A nanobody against an actinomycete acylphosphatase

A phenylalanine on one strand of an actinomycete acylphosphatase marked this site, with a tyrosine, an arginine and a lysine nearby on the sheet and a polar helix alongside. The binder was a nanobody. All structures and binding outcomes here were predicted computationally rather than measured.

Target: MADRLTAYVHGLVQGVGFRWWVRGEAVELDLTGSATNLPDGRVCVVAEGSGDHLEELLHRLQEKRTSHRRPGRVDRVAFKWSPAKGERGFSVE

Starting nanobody: QVQLQESGGGLVQAGGSLRLSCAASGSTDNIQKSGWYRQAPGKLRELVAAIYSSGSTKYADSVKGRFTISRDNAKNTVYLQMNSLKAEDTAVYYCNALKREGPFFLGYWGQGTQVTVSS

Predicted starting complex, target first:
């Protein structure tokens, strides 16, 4: 299984608490990484940890109708898997 | 872009069989992987079976020898044949498809179909 998820999240995701929500979900799932606002309005989510927990985080990002109180609106998620690079903690950037 | 619709779930006695179907519609080009996940109450969603564009398949250890994934490309439909069902197979079953977009994937999910195995 892959150890690192990189996801680019499009939608109404900046200025609505989305990055802090991602950190909360990641901590609950024992994942490290970051959630970063990009200049074009996207959020880049990087997460590392167990494959099962990474897939759960990805699913929560992808839901059309959130089941975990996700703020904003997610229109599309483009993602890839790669080997872990040693992320520590979970930062909001 | 891609809509997935599951069907075929229901109530079945242990030892019985069910066949799930997942029909894909919309922009179904470049689907690289389709599969079935399941989620029982209080548990994380887990992979059950996957079929890749190459025709290769993968199964969870808990279902090997009992479940078979297959695909009909003409109908854009993926099937899960579930035999020798056990109470532990009770869950909501979700169809999933991954579409390649450049160096990334887009993931699509169905709404789920309940499978309940009575003892």
């Amino acid at each position: 299984m892959a150890d690192r998820l990189t996801a680019y999240v499009h939608g109404l995701v900046q200025g609505v608490g989305f990055r802090w929500w991602v950190r909360g979900e990641a901590v609950e799932l024992d994942l490290t990484g970051s959630a970063t606002n990009l200049p074009d309005g996207r959020v880049c989510v990087v997460a590392e940890g167990s494959g099962d927990h990474l897939e759960e985080l990805l699913h929560r990002l992808q839901e059309k109708r959130t089941s975990h109180r996700r703020p904003g609106r997610v229109d599309r998620v483009a993602f890839k898997w790669s080997p872990a690079k040693g992320e520590r903690g979970f930062s909001v950037e | 872009q891609v809509q997935l619709q599951e069907s075929g779930g229901g109530l079945v006695q242990a030892g019985g069989s069910l066949r799930l179907s997942c029909a894909a519609s919309g922009s179904t080009d470049n689907i690289q992987k389709s599969g079935w996940y399941r989620q029982a109450p209080g548990k994380l969603r887990e992979l059950v079976a996957a079929i890749y564009s190459s025709g290769s398949t993968k199964y969870a250890d808990s279902v090997k020898g009992r479940f078979t994934i297959s695909r009909d490309n003409a109908k854009n439909t993926v099937y899960l044949q579930m035999n020798s069902l056990k109470a532990e197979d009770t869950a909501v079953y979700y169809c999933n498809a991954l579409k390649r977009e450049g160096p990334f994937f887009l993931g699509y999910w169905g709404q789920g179909t309940q499978v309940t195995v009575s003892s």

Numbering runs sequentially along each chain, not by an antibody scheme. The nanobody's framework met the target's helix: Tyr37 hydrogen-bonded to Glu55, Leu44 lay against Glu56, Arg45 bonded to His59, and Trp109 touched His59 and bonded to Gln62. Its CDR3 loop covered the strand around target Phe79. Below, mutated residues are always the nanobody's (all in CDR3 unless noted), and the residues they contact are the target's.

1. The first step changed phenylalanine 104 to tryptophan and phenylalanine 105 to tryptophan. Phe104 had rested on Tyr8, Ala78, Phe79 and Lys80, while Phe105 lay against Phe79 and made a backbone-to-backbone hydrogen bond with it. The pair scored below the starting design. Those contacts survived and Trp104 also reached Thr6, so the extra bulk touched more of the target without apparently fitting better.

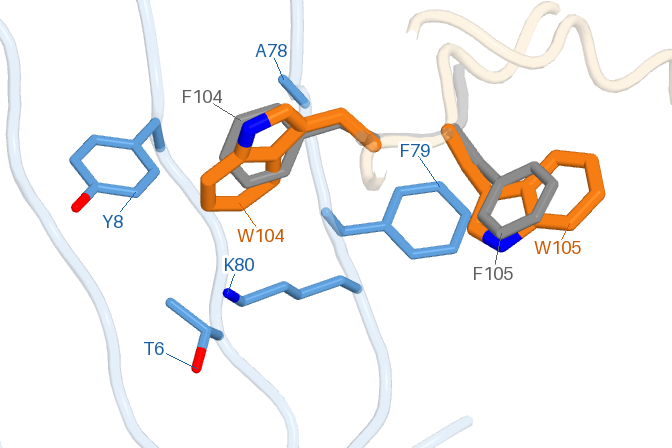
Tryptophans 104 and 105 with target Thr6, Tyr8, Ala78, Phe79 and Lys80 (old side chains gray, new ones orange, target blue). In every panel, a dashed line is a polar contact in that particular model; the text counts only contacts that most of the models share.

2. Phenylalanine 104 to leucine came with glycine 107 to glutamate, at a position that had only grazed Gln62 and Phe79. Computed binding went down. Leu104 kept the ring's partners, and Glu107 bonded to Gln62 and leaned on Phe79. No lost contact explained the drop.

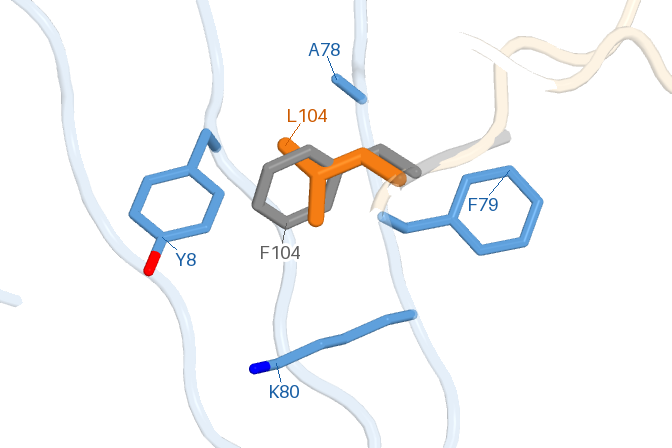
Phenylalanine 104 to leucine, with target Tyr8, Ala78, Phe79 and Lys80.

3. Phenylalanine 104 to leucine was next combined with leucine 106 to histidine. Leu106 had been seated against Arg76 and Ala78. The calculation strongly disfavored this variant and found no reliable pose. Since Leu104 had docked in step 2, suspicion fell on the polar histidine replacing a hydrophobic contact.

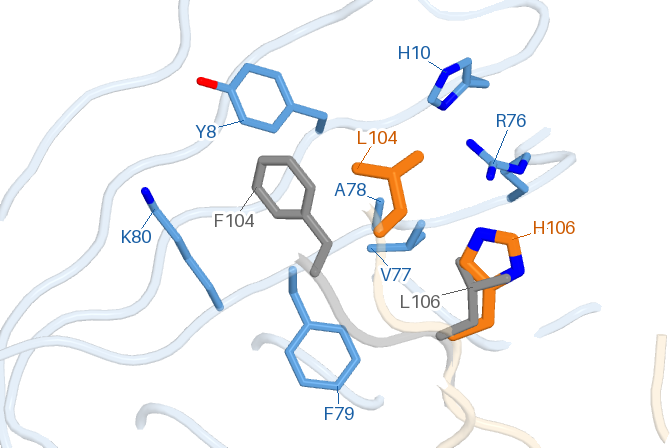
Leu104 and His106, overlaid on the earlier pose, near target Tyr8 and Arg76 through Lys80.

4. Glycine 107 to alanine added just a methyl group at the edge of Gln62 and Phe79. Computed binding fell sharply. Ala107 pressed on Phe79, but the nanobody's Leu98 lost its own contact with that ring, suggesting that a side chain here disturbed the loop's fit.

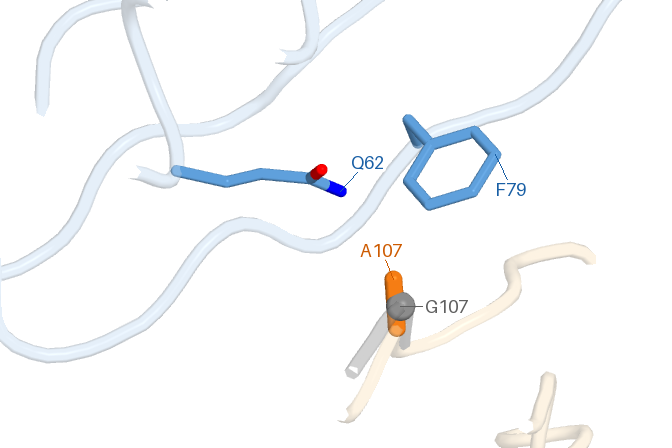
Glycine 107 to alanine, with target Gln62 and Phe79.

5. Both positions changed in this step bordered Phe79: phenylalanine 105 to tyrosine and glycine 107 to threonine. The result scored far below the running best, with no trustworthy placement on the target. A branched residue may have strained the loop at 107, though the hydroxyl at 105 could have contributed.

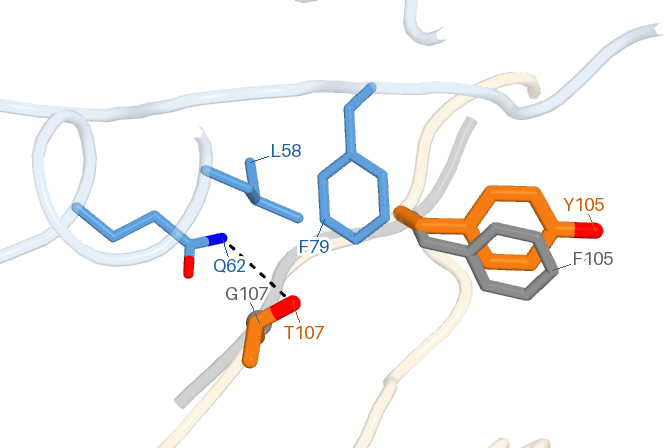
Tyr105 and Thr107 with target Leu58, Gln62 and Phe79.

6. Phenylalanine 104 to threonine and leucine 106 to tyrosine altered the side chains that shared Ala78. Computed binding went down steeply, and the complex could not be modelled with confidence. Threonine may have been too small and polar for its patch, or tyrosine too bulky for its own.

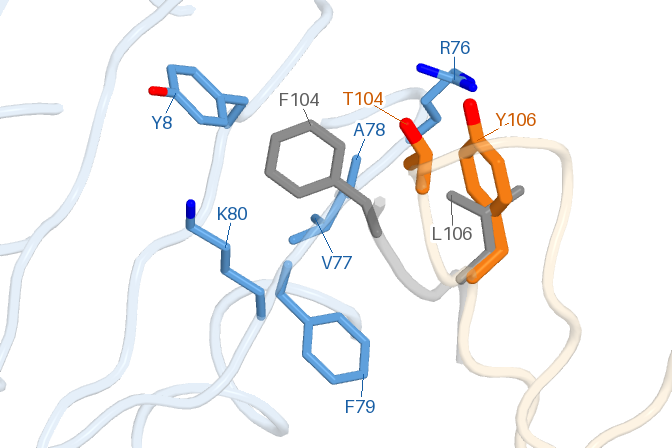
Thr104 and Tyr106, overlaid on the earlier pose, near target Tyr8 and Arg76 through Lys80.

7. Phenylalanine 105 to leucine, alone, replaced the ring lying against Phe79. It was heavily disfavored by the calculation, and no dependable pose emerged. Leucine is also hydrophobic and has the same backbone, so the flat aromatic surface was probably what held this stretch in place.

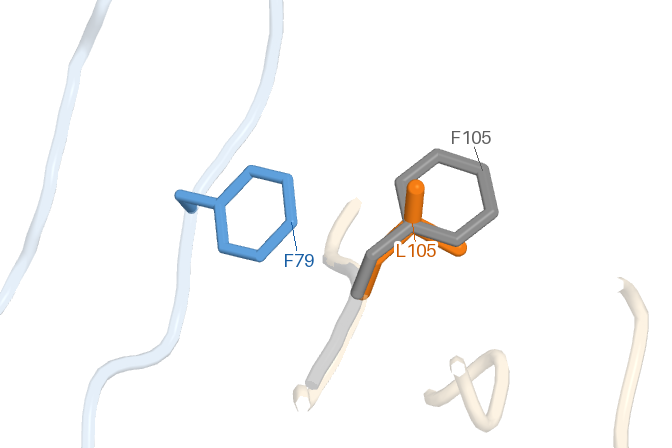
Phenylalanine 105 to leucine, with target Phe79.

8. Phenylalanine 104 to leucine, on the patch by Tyr8, was paired with glycine 107 to serine, beside Gln62 and Phe79. This scored below the running best. Ser107 settled against Phe79 while Leu104 slipped off it, keeping Tyr8, Ala78 and Lys80. As in step 4, filling 107 seemed to displace another residue from the ring.

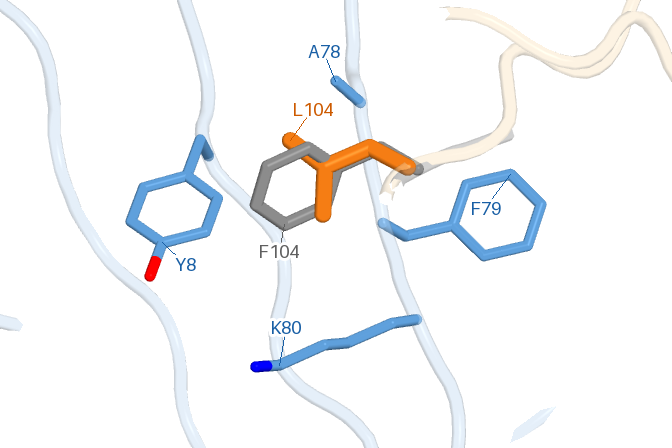
Leucine replacing Phe104, with target Tyr8, Ala78, Phe79 and Lys80.

9. Glycine 107 to asparagine put an amide where the loop skimmed Gln62 and Phe79. Computed binding declined, although Asn107 made firm contact with both. Alanine had fared worse, so size alone was no explanation. The loop may have needed a backbone shape that suits glycine, which asparagine imitates better than most residues.

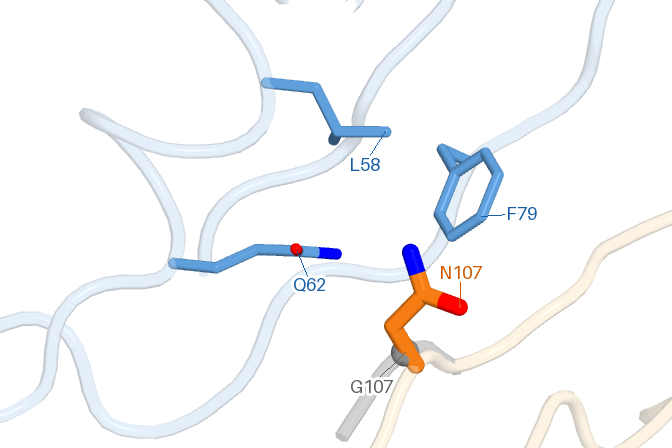
Glycine 107 to asparagine, with target Leu58, Gln62 and Phe79.

10. Phenylalanine 104 to tyrosine added a hydroxyl to the ring near Tyr8 and Lys80, and glycine 107 to proline stiffened the backbone near Phe79. The calculation strongly disfavored the pair and left its position uncertain. Proline was the likelier cause, given how restricted its backbone is, but it was not tested alone.

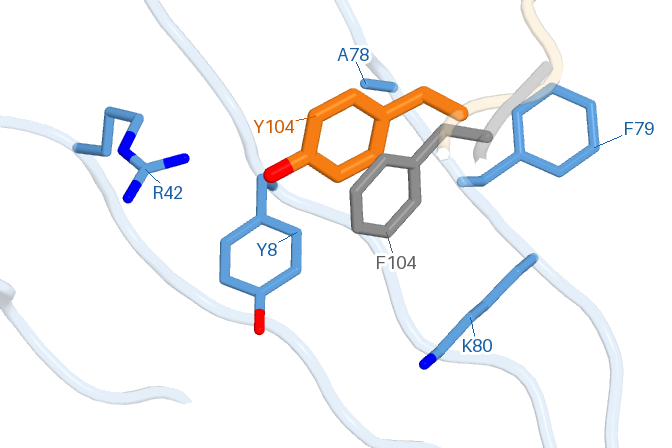
Phenylalanine 104 to tyrosine, overlaid on the earlier pose, with target Tyr8, Arg42, Ala78, Phe79 and Lys80.

11. Leucine 98 to aspartate, at a residue resting on Phe79, accompanied glycine 107 to asparagine. The variant scored far below the running best. Asn107 bonded to Gln62 and touched Phe79, but Asp98 hardly reached the ring. The loss exceeded that for asparagine alone, suggesting that a charge sat poorly in this hydrophobic spot.

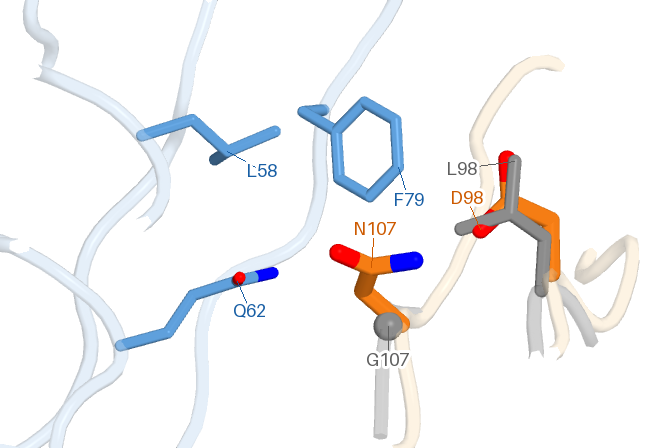
Asp98 and Asn107 with target Leu58, Gln62 and Phe79.

12. Leucine 98 to valine shortened the same side chain against Phe79. Computed binding went up, and this became the running best. Val98 only brushed the ring, so added contact was not the reason. Valine stays nonpolar and favors strand conformations, which may have steadied the base of the loop.

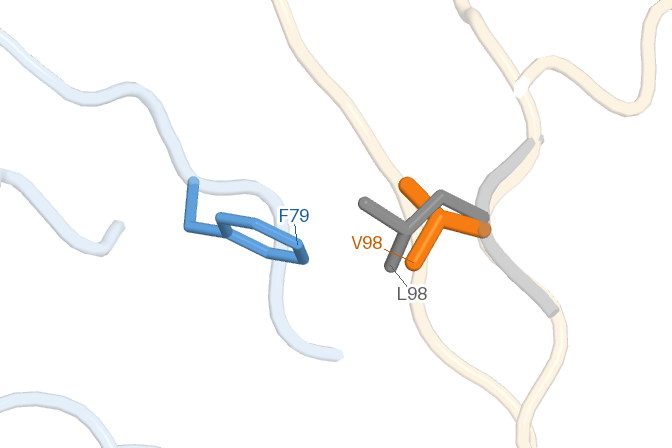
Leucine 98 to valine, with target Phe79.

13. With Val98 carried forward, proline 103 to aspartate changed a residue that had scarcely touched Lys80. Computed binding was essentially unchanged, and the mutation was not kept. Asp103 stayed just as peripheral and formed no salt bridge with the lysine.

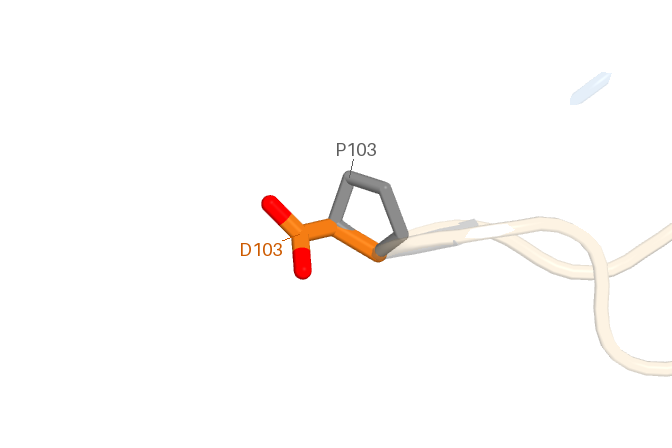
Proline 103 to aspartate, with no target residue near enough to draw.

14. Leucine 106 to histidine was now tried by itself, at the contact with Arg76 and Ala78. It scored far below the running best and gave no credible pose. That supported the suspicion from step 3: alanine's methyl and arginine's aliphatic stem probably suit leucine better than a polar ring.

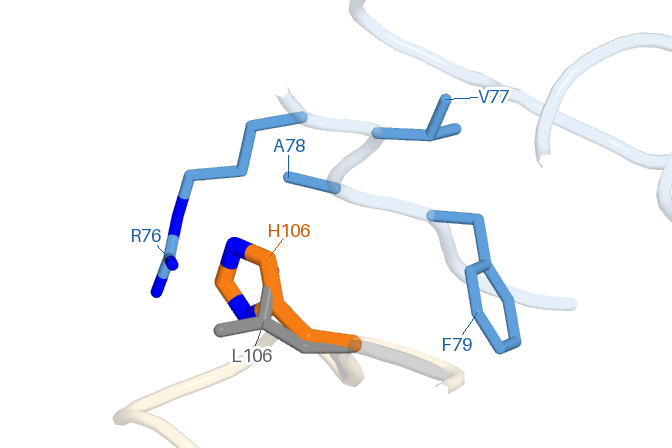
Leucine 106 to histidine, with target Arg76, Val77, Ala78 and Phe79.

15. Phenylalanine 105 to valine and leucine 106 to arginine changed the neighbors covering Phe79, Ala78 and Arg76. Computed binding dropped a long way, and the model could not place the nanobody reliably. Losing the aromatic ring or bringing a positive charge near Arg76 might each have been enough.

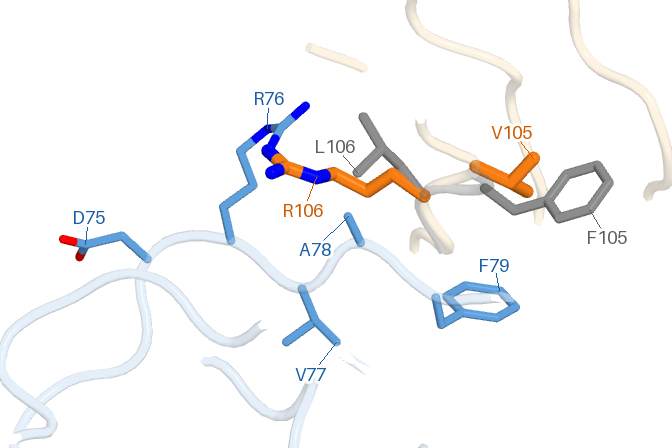
Val105 and Arg106, overlaid on the earlier pose, near target Asp75 through Phe79.

16. Glutamate 101 to tyrosine came with proline 103 to glutamate. Glu101 had formed a salt bridge with Arg76, and Pro103 lay at the fringe of Lys80. The calculation favored the pair, which became the running best. Tyr101 hydrogen-bonded to Arg76, while Glu103 remained marginal. That made the tyrosine the more plausible contributor, though neither mutation was isolated.

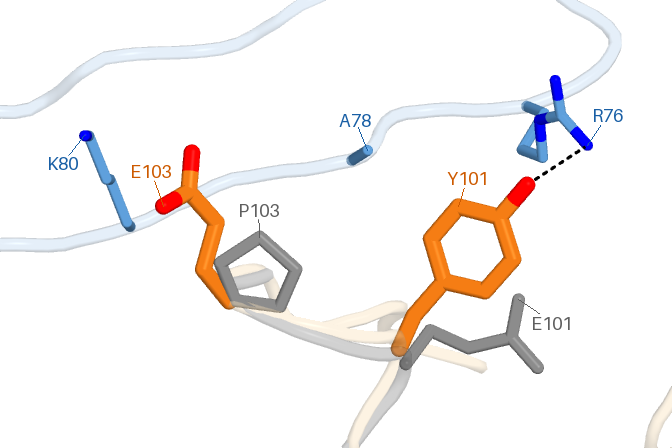
Tyr101 and Glu103 with target Arg76, Ala78 and Lys80.

17. On that design, tyrosine 101 to histidine replaced the partner of Arg76, and phenylalanine 105 to tyrosine modified the ring on Phe79. Computed binding went down. Tyr105 preserved both the packing and the backbone bond, whereas His101 lost the bond to Arg76 and hardly touched it. Histidine was perhaps too short, although a cost from Tyr105 could not be excluded.

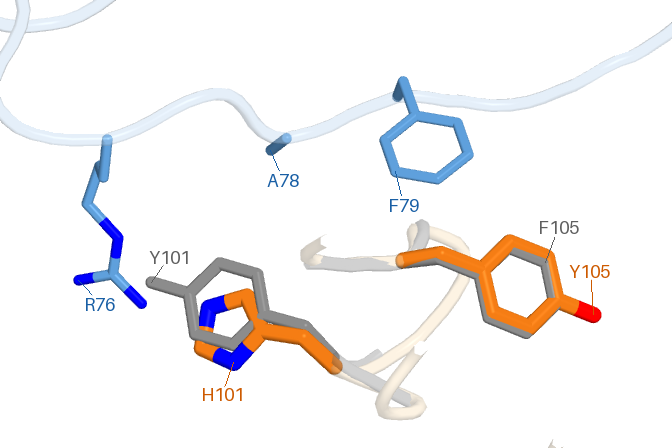
His101 and Tyr105 with target Arg76, Ala78 and Phe79.

18. Asparagine 30 to glycine, in CDR1 and without steady target contact, was joined by phenylalanine 104 to leucine, over Tyr8, Ala78, Phe79 and Lys80. The pair scored above the running best and replaced it. Leu104 held the same partners, Gly30 made no lasting contact, and the nanobody's Tyr101 now also lay against Arg76. The loop may have settled closer, but neither mutation could be credited alone. Leu104's earlier losses had all come alongside changes at 106 or 107.

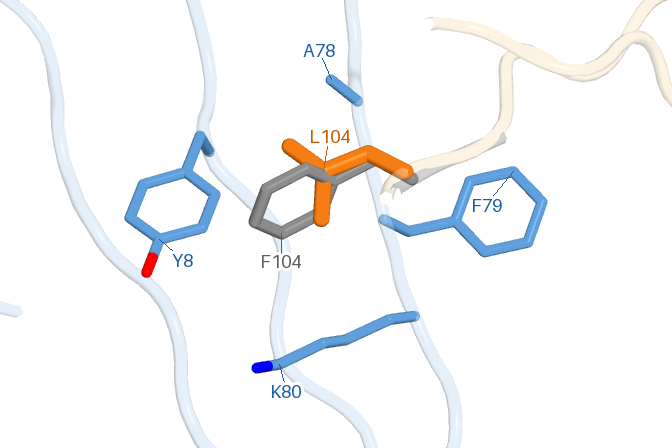
Phenylalanine 104 to leucine, with target Tyr8, Ala78, Phe79 and Lys80.

19. Tyrosine 101 to aspartate was combined with glycine 107 to glutamine. Tyr101 had bonded to Arg76 and rested on it and Ala78, while Gly107 still grazed Gln62 and Phe79. The calculation strongly disfavored the result. Asp101 formed a salt bridge with Arg76 but gave up the packing. Gln107 touched Phe79 and bonded to Gln62, and the nanobody's Trp109 lost its own bond there. The new polar contacts apparently did not repay what they displaced.

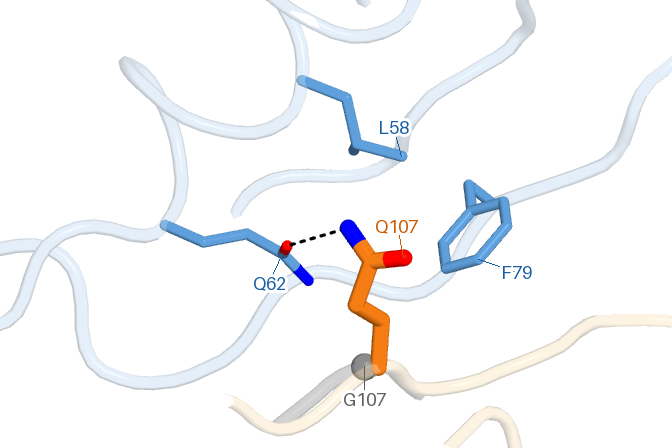
Glycine 107 to glutamine, with target Leu58, Gln62 and Phe79.

The best design overall was that of step 18, carrying Gly30, Val98, Tyr101, Glu103 and Leu104. Its computed binding was far above the starting design's, and its interface was confidently predicted, with Val98 now resting on Phe79.

Final nanobody: QVQLQESGGGLVQAGGSLRLSCAASGSTDGIQKSGWYRQAPGKLRELVAAIYSSGSTKYADSVKGRFTISRDNAKNTVYLQMNSLKAEDTAVYYCNAVKRYGELFLGYWGQGTQVTVSS

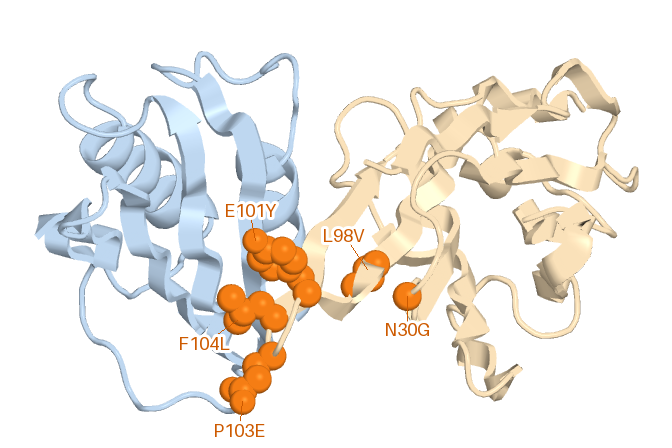
The final complex, target pale blue and nanobody pale orange, with side chains that differ from the start as orange spheres.

For this target, the predictions favored a largely hydrophobic CDR3 laid along the strand from Arg76 to Lys80. On the nanobody, that meant phenylalanine at 105, pairing backbones with target Phe79, and leucine at 106 over target Arg76 and Ala78. Nonpolar valine suited 98. Leucine was enough to cover the patch at 104, and a tyrosine at 101 could both bond to and lie against target Arg76, though each was favored only alongside another mutation. Position 103 tolerated an acid. Framework Tyr37, Leu44, Arg45 and Trp109 held the target's helix in the final model but were never varied.

The predictions argued against a nonaromatic residue at 105, histidine and probably other polar or bulky residues at 106, a charge at 98, and paired tryptophans at 104 and 105. Above all they favored leaving glycine at 107, since every variant with a side chain there scored lower, even when it made new contacts with the target.